Reading a minibinder against a WbqC family protein, one mutation at a time

Our target is a WbqC family protein from a Vanimicrobiota bacterium, and the binder is a helical minibinder of 74 residues. The site poses a mixed chemical problem. It offers greasy and aromatic surface, but in patches, broken up by glutamines, glycines and exposed backbone that want hydrogen bonds, with positive charges close by. A binder has to bury carbon without stranding polar groups. Everything here is computed: a structure prediction model's interface score, not a laboratory assay, decides whether a variant counts as better or worse.

Here is the target: MKTVVIMQPQLFPWRGLFEQIRLADEFVHLDDAQFQKGGFTNRVQIKTAAGSQWLTAPVLRDGLPPIADCELDYKTPWREKHLRTLRNAYARAPFLNPMIALVERVYAERPRTIAQLDIAGIESVCDFLGLRPRFSRASATPARGKSTARVAELLRAHGATRYVTGLGALNYLDEPSLAAEGVRVEVMAYRRTPYPQLHGVFDPHVSVLDLIANAGPQSAAFLDSEAVPWGRAVRPEASAC
And here is the starting binder, our first template: MTDKEFEELIVEVHRLIPWGFSLEKVVETYKKMSKEDKKRLYNELERQQKDGSLGLDEDEFKRFKKKLVEKSQK

Folding the sequences together gives this model.
Amino acid sequence: MKTVVIMQPQLFPWRGLFEQIRLADEFVHLDDAQFQKGGFTNRVQIKTAAGSQWLTAPVLRDGLPPIADCELDYKTPWREKHLRTLRNAYARAPFLNPMIALVERVYAERPRTIAQLDIAGIESVCDFLGLRPRFSRASATPARGKSTARVAELLRAHGATRYVTGLGALNYLDEPSLAAEGVRVEVMAYRRTPYPQLHGVFDPHVSVLDLIANAGPQSAAFLDSEAVPWGRAVRPEASAC
Amino acid sequence: MTDKEFEELIVEVHRLIPWGFSLEKVVETYKKMSKEDKKRLYNELERQQKDGSLGLDEDEFKRFKKKLVEKSQK
């Protein structure tokens, strides 16, 4: 059995991505996907005393290029601004310093593209959490299709027999076409287990940096979600108790 | 609904597509929206689909829209 997870690069995403990576033998960065305006390619929310706040890495783009082709805009000192914002928001977090050190190491690489930044961030967080899948980039495999067809190409190229995808896929994925390729599809059942979190009522929407700052070496203990088979995920709510 | 509330709903849709996050919240919000606000939402989703922002192909987008309508009619 070989479990493959495929997801677009995102800036220091929420813990749910890392729960998905925990289940993977191989993780494919889908860096040839299109930049998602209004999504999470170049921005993520953190939690502050005043509520959630966006951290945004500005990009140089015309239209919506592939994520791998989207250059970072270094005209403003956004790295220094991000670090100042994180230090202020997490000043009382018990593991502020490890979290800041992680971000500083990623930013010191001065990545040229948003894909490089996102990938460096995701892989650095994986290292901190003790997650060791084999990483690869979709852009290293010539594209023939898009969407589900592209997913099938990548699963085939990586010898996948199990594909673990986000719960949202229940609303649009062509699972029968992947099953016909001999791939068992499973979806994440996110537990959203609360962890000690600054600034009042627990917010599950924020960056994994929030988890790291608040839980430090114990962060991986809060990656406790599992995947369920596609067929079980579509059963009536009473059966799924 | 205010422009800020609408923008927040769009952010939740972007969480919903990959993660299924807040599906119940999106459906409950949708059920309570006026006909005009529902039309505004559909127009914005069509615009984002046309420019590729949702990350879905046309069949996936049709299934996604159908699912939201079905869930909101319960």
């Amino acid at each position: 059995m070989k479990t493959v997870v495929i997801m677009q690069p995102q800036l220091f995403p929420w813990r749910g991505l890392f729960e998905q990576i925990r289940l993977a033998d191989e993780f494919v960065h889908l860096d040839d996907a299109q930049f998602q305006k209004g999504g999470f390619t170049n921005r993520v929310q953190i939690k502050t005393a005043a509520g959630s706040q966006w951290l945004t890495a500005p990009v140089l783009r015309d239209g919506l290029p592939p994520i791998a082709d989207c250059e970072l805009d270094y005209k403003t000192p956004w790295r220094e601004k991000h670090l100042r914002t994180l230090r202020n928001a997490y000043a009382r977090a018990p593991f502020l310093n490890p979290m800041i050190a992680l971000v500083e190491r990623v930013y010191a690489e001065r990545p040229r593209t948003i894909a490089q930044l996102d990938i460096a961030g995701i892989e650095s967080v994986c290292d901190f959490l003790g997650l060791r899948p084999r990483f690869s980039r979709a852009s290293a495999t010539p594209a023939r299709g898009k969407s589900t067809a592209r997913v099938a190409e990548l699963l085939r190229a990586h010898g996948a027999t199990r594909y673990v995808t986000g719960l949202g896929a229940l609303n649009y994925l062509d699972e029968p076409s992947l099953a016909a390729e001999g791939v068992r599809v499973e979806v994440m059942a996110y537990r959203r287990t609360p962890y000690p979190q600054l600034h009042g009522v627990f917010d599950p929407h924020v960056s994994v940096l929030d988890l790291i700052a608040n839980a430090g070496p114990q962060s991986a203990a809060f990656l406790d979600s599992e995947a369920v088979p596609w067929g079980r995920a579509v059963r009536p709510e009473a059966s799924a108790c | 609904m205010t422009d800020k509330e609408f923008e927040e709903l769009i952010v939740e849709v972007h969480r919903l597509i990959p993660w299924g996050f807040s599906l119940e919240k999106v459906v409950e919000t949708y059920k309570k929206m006026s006909k005009e606000d529902k039309k505004r939402l559909y127009n914005e989703l069509e615009r984002q689909q046309k420019d590729g922002s949702l990350g879905l192909d046309e069949d996936e987008f049709k299934r996604f829209k159908k699912k939201l309508v079905e869930k909101s009619q319960k």

Two binder regions do most of the touching. Helix 1 and the loop after it lie along target residues Gln8, Trp14, Gly38, Phe40 and Trp54. The end of helix 3, the next loop and helix 4 face target Gln34, Gln36, Thr148, Asn171 and Tyr172. Each variant is compared with the current template, and replaces it only if predicted binding improves.

The first variant carries P18Y, D51T and L56A. In the template, Pro18 on helix 1 shares a backbone hydrogen bond with target Gly168, Asp51 uses its backbone to reach Gln34 and lies against Leu64, and Leu56 rests on Tyr172. Predicted binding is far weaker, and the template stays. The model gives no reliable placement, so new contacts can't be read. One likely contribution is L56A, which leaves less carbon to cover Tyr172, but the three mutations can't be separated.

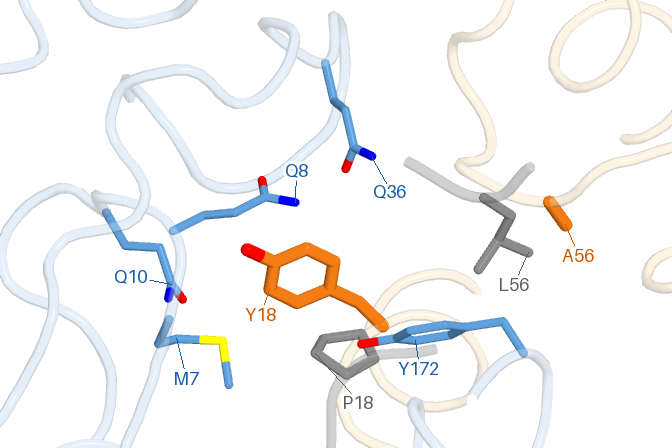
Binder mutations P18Y and L56A, with the old side chains gray, the new ones orange and target residues Met7, Gln8, Gln10, Gln36 and Tyr172 blue. The close-ups each come from a single predicted structure, whose polar contacts are dashed; the discussion ignores those that don't recur across predictions.

Next come E12P, H14N and I17R, all on helix 1. Glu12 has no steady partner, His14 sits against target Gly38 and Gly39, and Ile17 covers Tyr172 while its backbone bonds to that same residue. This combination is predicted to be very harmful, and it is set aside. Again the pose is unreliable. Proline inside a helix tends to disrupt it, and I17R puts a charge where a greasy side chain was; either could plausibly contribute.

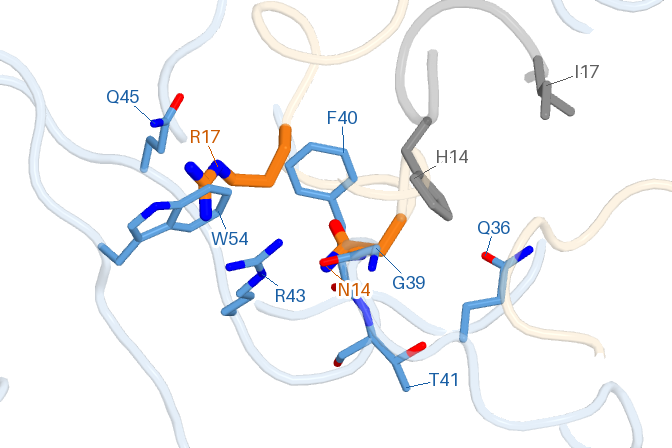
Binder mutations H14N and I17R, laid onto the earlier design's pose, near target residues Gln36, Gly39, Phe40, Thr41, Arg43, Gln45 and Trp54.

The third variant tests R15S, I17V and E60L. Arg15 lies on target Phe40 and hydrogen-bonds to Gln45; Ile17 we have met; Glu60 on helix 4 hydrogen-bonds to Thr148 and rests on Tyr172. Predicted binding drops a long way, so the template is unchanged. With no dependable pose, the cautious inference is that serine is too short to replace arginine's reach, and leucine can't make glutamate's hydrogen bond.

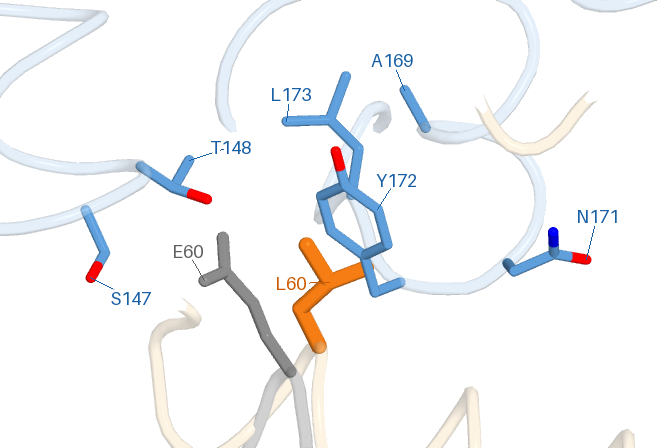
Binder mutation E60L, laid onto the earlier design's pose, with target residues Ser147, Thr148, Ala169, Asn171, Tyr172 and Leu173.

Now S53W, E60H and K67T. Ser53, in the loop before helix 4, offers its backbone to target Gln36; Glu60 holds Thr148 and Tyr172; Lys67 lies along Asn171. The result is much weaker predicted binding, and nothing is carried forward. The model can't place this variant confidently either. Tryptophan is far bulkier than serine, so crowding in the loop is a possible cause, though not an isolated one.

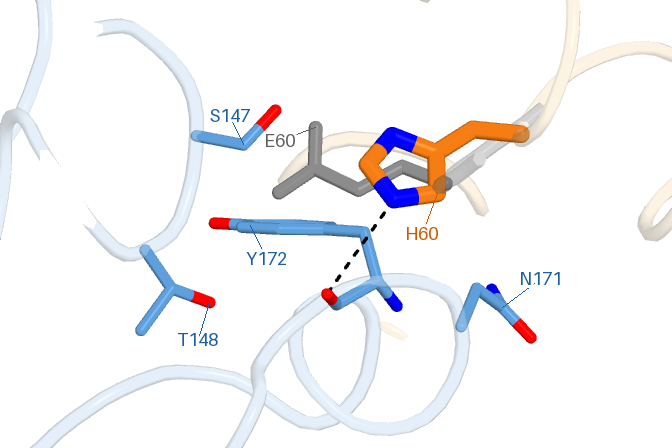
Binder mutation E60H, with target residues Ser147, Thr148, Asn171 and Tyr172.

A pair follows: G55R and K74E. Gly55, in the same loop, only grazes target Gln36, and Lys74, at the chain's end, has no steady contact. This variant is predicted to be harmful, though less severely than the ones before it, and the template holds. Its contacts are too uncertain to interpret. Arginine brings bulk and positive charge to a tight spot near Gln36, which may be the trouble.

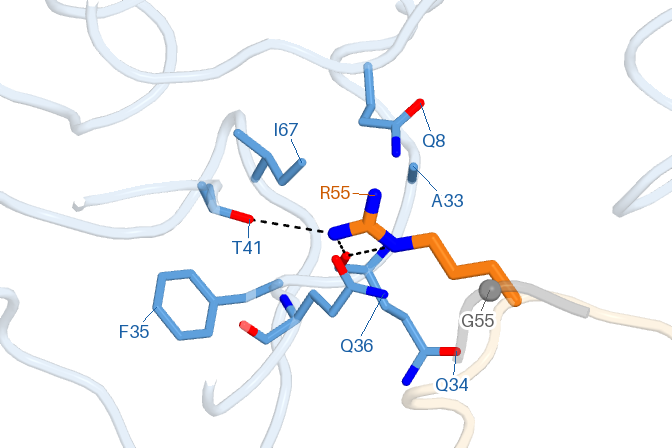
Binder mutation G55R, with target residues Gln8, Ala33, Gln34, Phe35, Gln36, Thr41 and Ile67.

The next variant has L16S and K74V. Leu16 on helix 1 lightly touches target Gly168 and Asn171, and Lys74 still touches nothing steadily. Predicted binding is stronger, so both mutations enter the template. Ser16 keeps only a light touch on Gly168, Val74 makes no steady contact, and the backbone of Pro18 now also bonds with Leu167. These small changes don't really explain the gain; at most, a small polar residue seems to be tolerated at position 16.

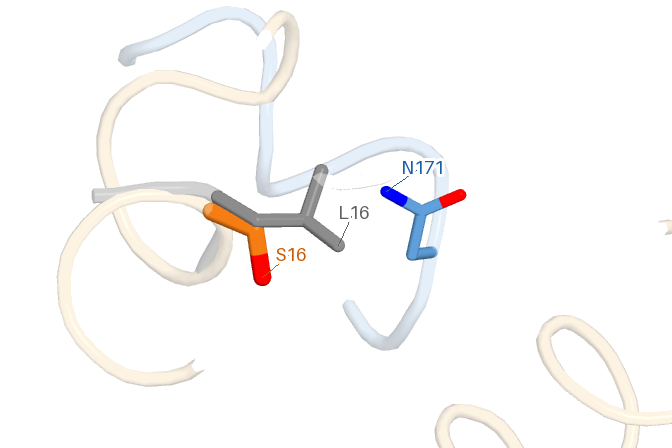
Binder mutation L16S, with target residue Asn171.

On that new template we try H14K, P18L and V27L. His14 covers Gly38 and Gly39, Pro18 touches Met7 and bonds through its backbone to Leu167 and Gly168, and Val27 has no steady contact. Predicted binding is weaker, and the template stays. Lys14 does hydrogen-bond to the backbone of Lys37 and Gly38, and Leu18 reaches Gln8 and Phe40. But the Pro18 backbone bonds are gone, and Ile17 loses its hold on Tyr172. Those losses probably outweigh the gains.

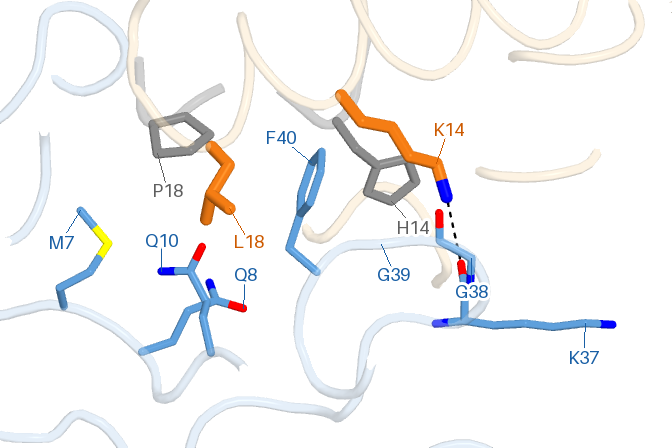
Binder mutations P18L and H14K, with target residues Met7, Gln8, Gln10, Lys37, Gly38, Gly39 and Phe40.

Then W19Y, L56N and F64Y. Trp19, at the end of helix 1, covers target Met7, Trp14, Leu17 and Tyr190; Leu56 rests on Tyr172; Phe64 on helix 4 shares a backbone hydrogen bond with Asn171. Together they are predicted to be very harmful, and the template is kept. No firm pose emerges. All three mutations add polarity to greasy side chains, which may cost burial here.

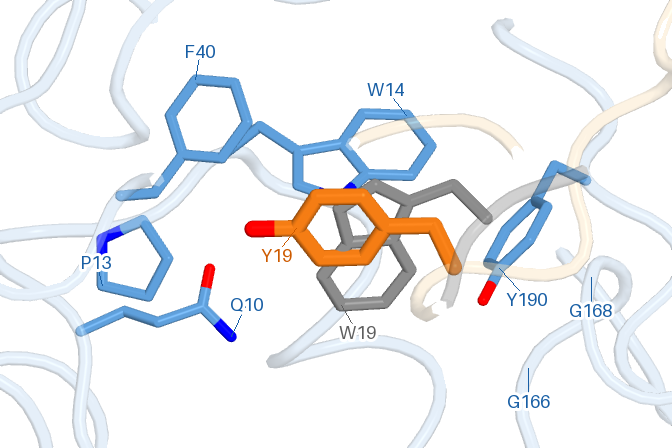
Binder mutation W19Y, laid onto the earlier design's pose, near target residues Gln10, Pro13, Trp14, Phe40, Gly166, Gly168 and Tyr190.

Helix 1 again: V11T, H14L and P18H. Val11 lies on target Trp54, His14 on Gly38 and Gly39, and Pro18 has its Met7 contact and two backbone bonds. Predicted binding is stronger, and all three mutations join the template. Thr11 and Leu14 have no steady contact in this pose, while His18 hydrogen-bonds to Gln8 and lies against Gln36. Trp19 moves off Met7, Trp14 and Leu17 and onto Gln10, Gly39 and Phe40. A polar ring among glutamines is a sensible match, though the credit belongs to the set.

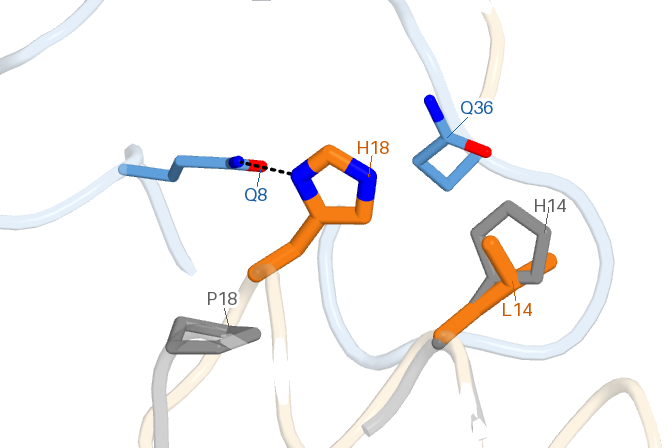
Binder mutations P18H and H14L, with the old binder laid onto the new pose and target residues Gln8 and Gln36.

The following variant combines L23Y, E24S and G52Y. Leu23 on helix 2 covers target Asn171, Glu24 brushes Ser239, and Gly52 grazes Gln34. Predicted binding falls sharply, so the template stands. The model settles on no clear pose. Two small or compact residues become tyrosines at once, and added bulk is the simplest suspicion.

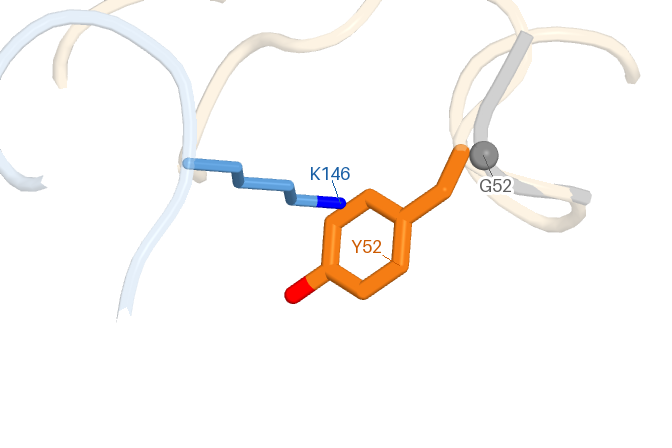
Binder mutation G52Y, laid onto the earlier design's pose, with target residue Lys146.

Now W19F, D57S and V74Q. In the current template Trp19 covers Gln10, Gly39 and Phe40, Asp57 lightly touches Lys146 and Ser147, and Val74 is free. This trio is predicted to be helpful, and it becomes the template. Phe19 keeps all of Trp19's contacts and adds Gln8. Ser57 touches only Ser147, and the backbone bond from Gly55 to Ser147 is lost. A smaller aromatic ring may simply fit this patch better.

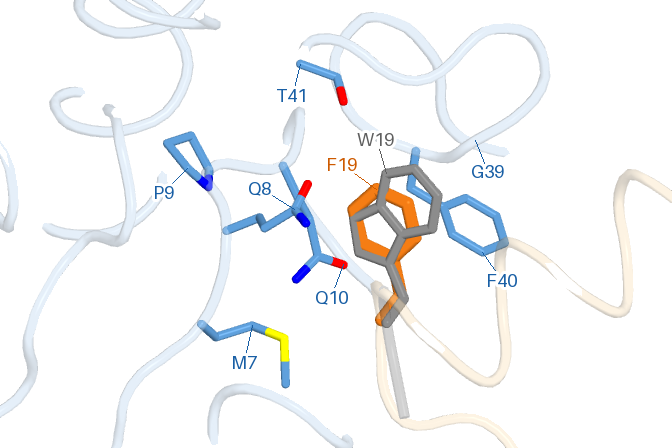
Binder mutation W19F, with target residues Met7, Gln8, Pro9, Gln10, Gly39, Phe40 and Thr41.

L14F comes with Q48R. Leu14 lightly touches target Gln36 and Lys37, and Gln48 on helix 3 has no steady contact. Predicted binding is far weaker, and the template remains. That looks odd at first, because Phe14 sits more fully on Gln36 and Arg48 hydrogen-bonds to the backbone of Lys37. Yet Thr11 leaves Gly38, and Gly20 loses its backbone bond with Gly168. The larger ring may disturb the helix's seat.

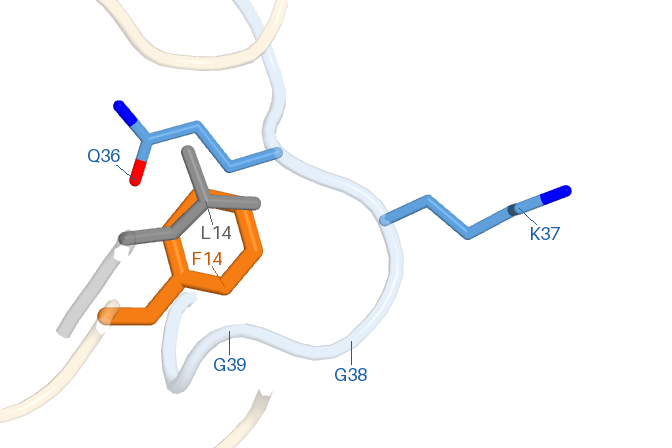
Binder mutation L14F, with target residues Gln36, Lys37, Gly38 and Gly39.

L14F returns, this time with F21E. Phe21, in the loop after helix 1, covers target Trp14, Phe40 and Cys241 and shares a backbone hydrogen bond with Gly168. This pair is also predicted to be very harmful, and is dropped. No trustworthy pose is available, but a charged glutamate is a poor substitute for an aromatic ring among aromatic neighbors.

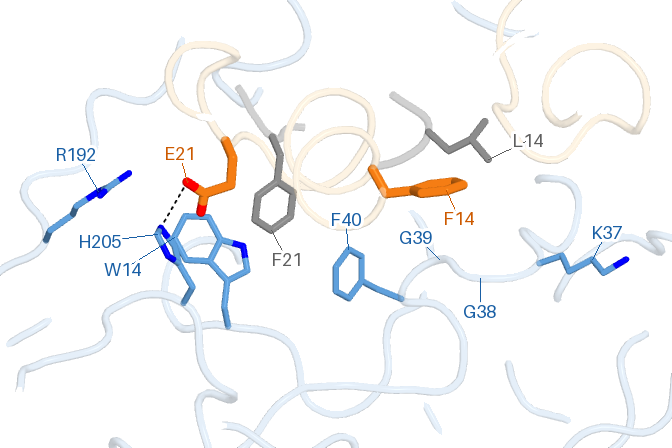
Binder mutations F21E and L14F, with target residues Trp14, Lys37, Gly38, Gly39, Phe40, Arg192 and His205.

Next are R15L and K71E. Arg15 now hydrogen-bonds to the backbone of Gly38 and covers Phe40 and Trp54, despite lying near the like-charged Arg43; Lys71 on helix 4 just reaches Asn171. Predicted binding is much weaker, and the template is unchanged. The pose is unclear. Leucine removes the charge clash but also the hydrogen bond, and the bond may matter more.

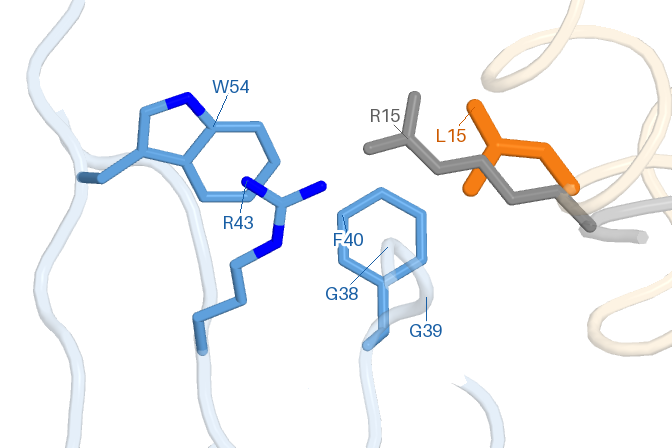
Binder mutation R15L, with target residues Gly38, Gly39, Phe40, Arg43 and Trp54.

S16V and I17L look gentle. Ser16 touches Gly168 and Asn171 lightly, and Ile17 has its familiar side-chain and backbone contacts with Tyr172. Even so, predicted binding is far weaker, and neither mutation is kept. Leu17 retains both contacts, and Val16 even adds a light touch on Tyr172. Thr11 loses Gly38, but the contacts don't account for so large a drop.

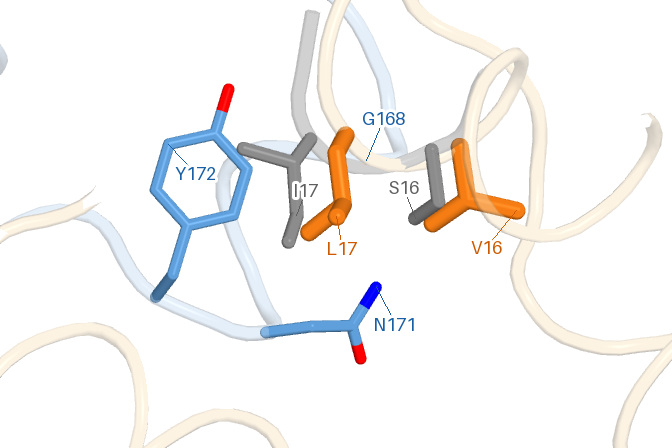
Binder mutations I17L and S16V, with target residues Gly168, Asn171 and Tyr172.

Then S53G, S57D and Q73E. Ser53 lightly touches Gln34, Gln36 and Leu64, Ser57 touches Ser147, and Gln73 is free. The set is predicted to be very harmful, and the template stays. Gly53 bonds through its backbone to Gln36, and Asp57 regains contact with Ser147, but Phe21 comes off Phe40. Flexible glycine may loosen the loop; that is only a guess.

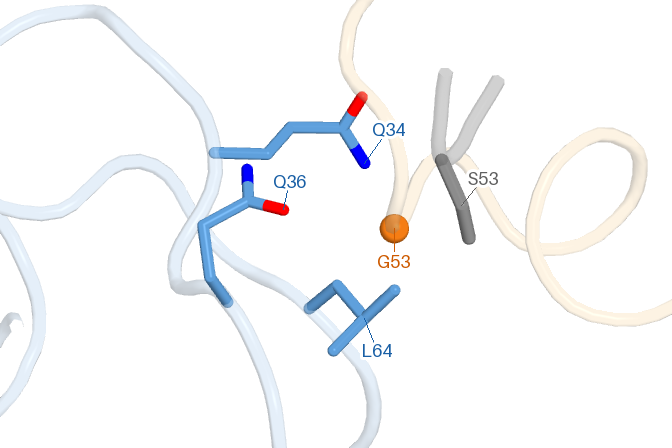
Binder mutation S53G, with target residues Gln34, Gln36 and Leu64.

The last variant has R15K and S57Y. Arg15 holds the Gly38 backbone, Phe40 and Trp54, and Ser57 brushes Ser147. Predicted binding is far weaker, so the template survives. The binder shifts: Lys15 keeps only Phe40, and although Tyr57 covers Ser147 and Thr148, Glu60 loses a bond to the Thr148 backbone. Lysine keeps the charge but not arginine's broad, flat, many-handed end group.

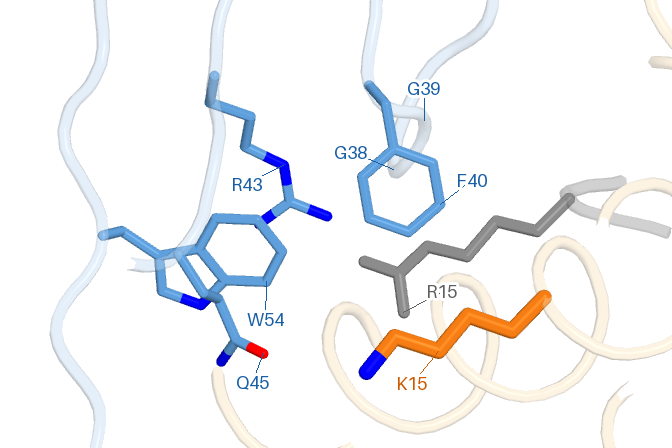
Binder mutation R15K, with target residues Gly38, Gly39, Phe40, Arg43, Gln45 and Trp54.

So the best design is the template from the W19F, D57S and V74Q variant. It carries V11T, H14L, L16S, P18H, W19F, D57S and K74Q relative to the start, and its predicted binding is far stronger: MTDKEFEELITEVLRSIHFGFSLEKVVETYKKMSKEDKKRLYNELERQQKDGSLGLSEDEFKRFKKKLVEKSQQ

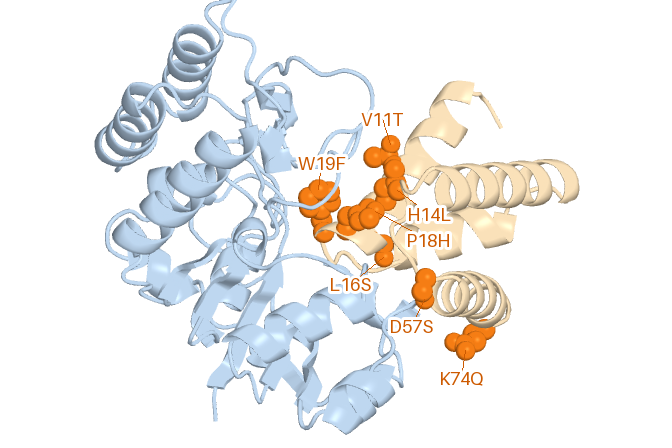
The whole final complex, with the target pale blue, the binder pale orange and the side chains that differ from the start shown as orange spheres.

What does this target want from a binder? The predictions favor arginine at position 15, to reach the Gly38 backbone while covering Phe40 and Trp54; serine, leucine and lysine all come in losing sets. They favor isoleucine at 17 against Tyr172, where even valine and leucine sit in losing sets. Position 18 seems to suit histidine, which meets Gln8 and Gln36, and position 19 a purely greasy aromatic, with phenylalanine in the best design. Phe21 should stay aromatic near Trp14 and Phe40. On the other side, Leu56 covers Tyr172, and Glu60 hydrogen-bonds to Ser147 and Thr148; no replacement tried at either is in a winning set. Position 14 favors leucine over phenylalanine, and 16 tolerates serine. Avoid charge on the greasy patches and added bulk in the tight loop around positions 52 to 55. Most of these mutations traveled in company, so treat each lesson as a strong hint, to be tested alone.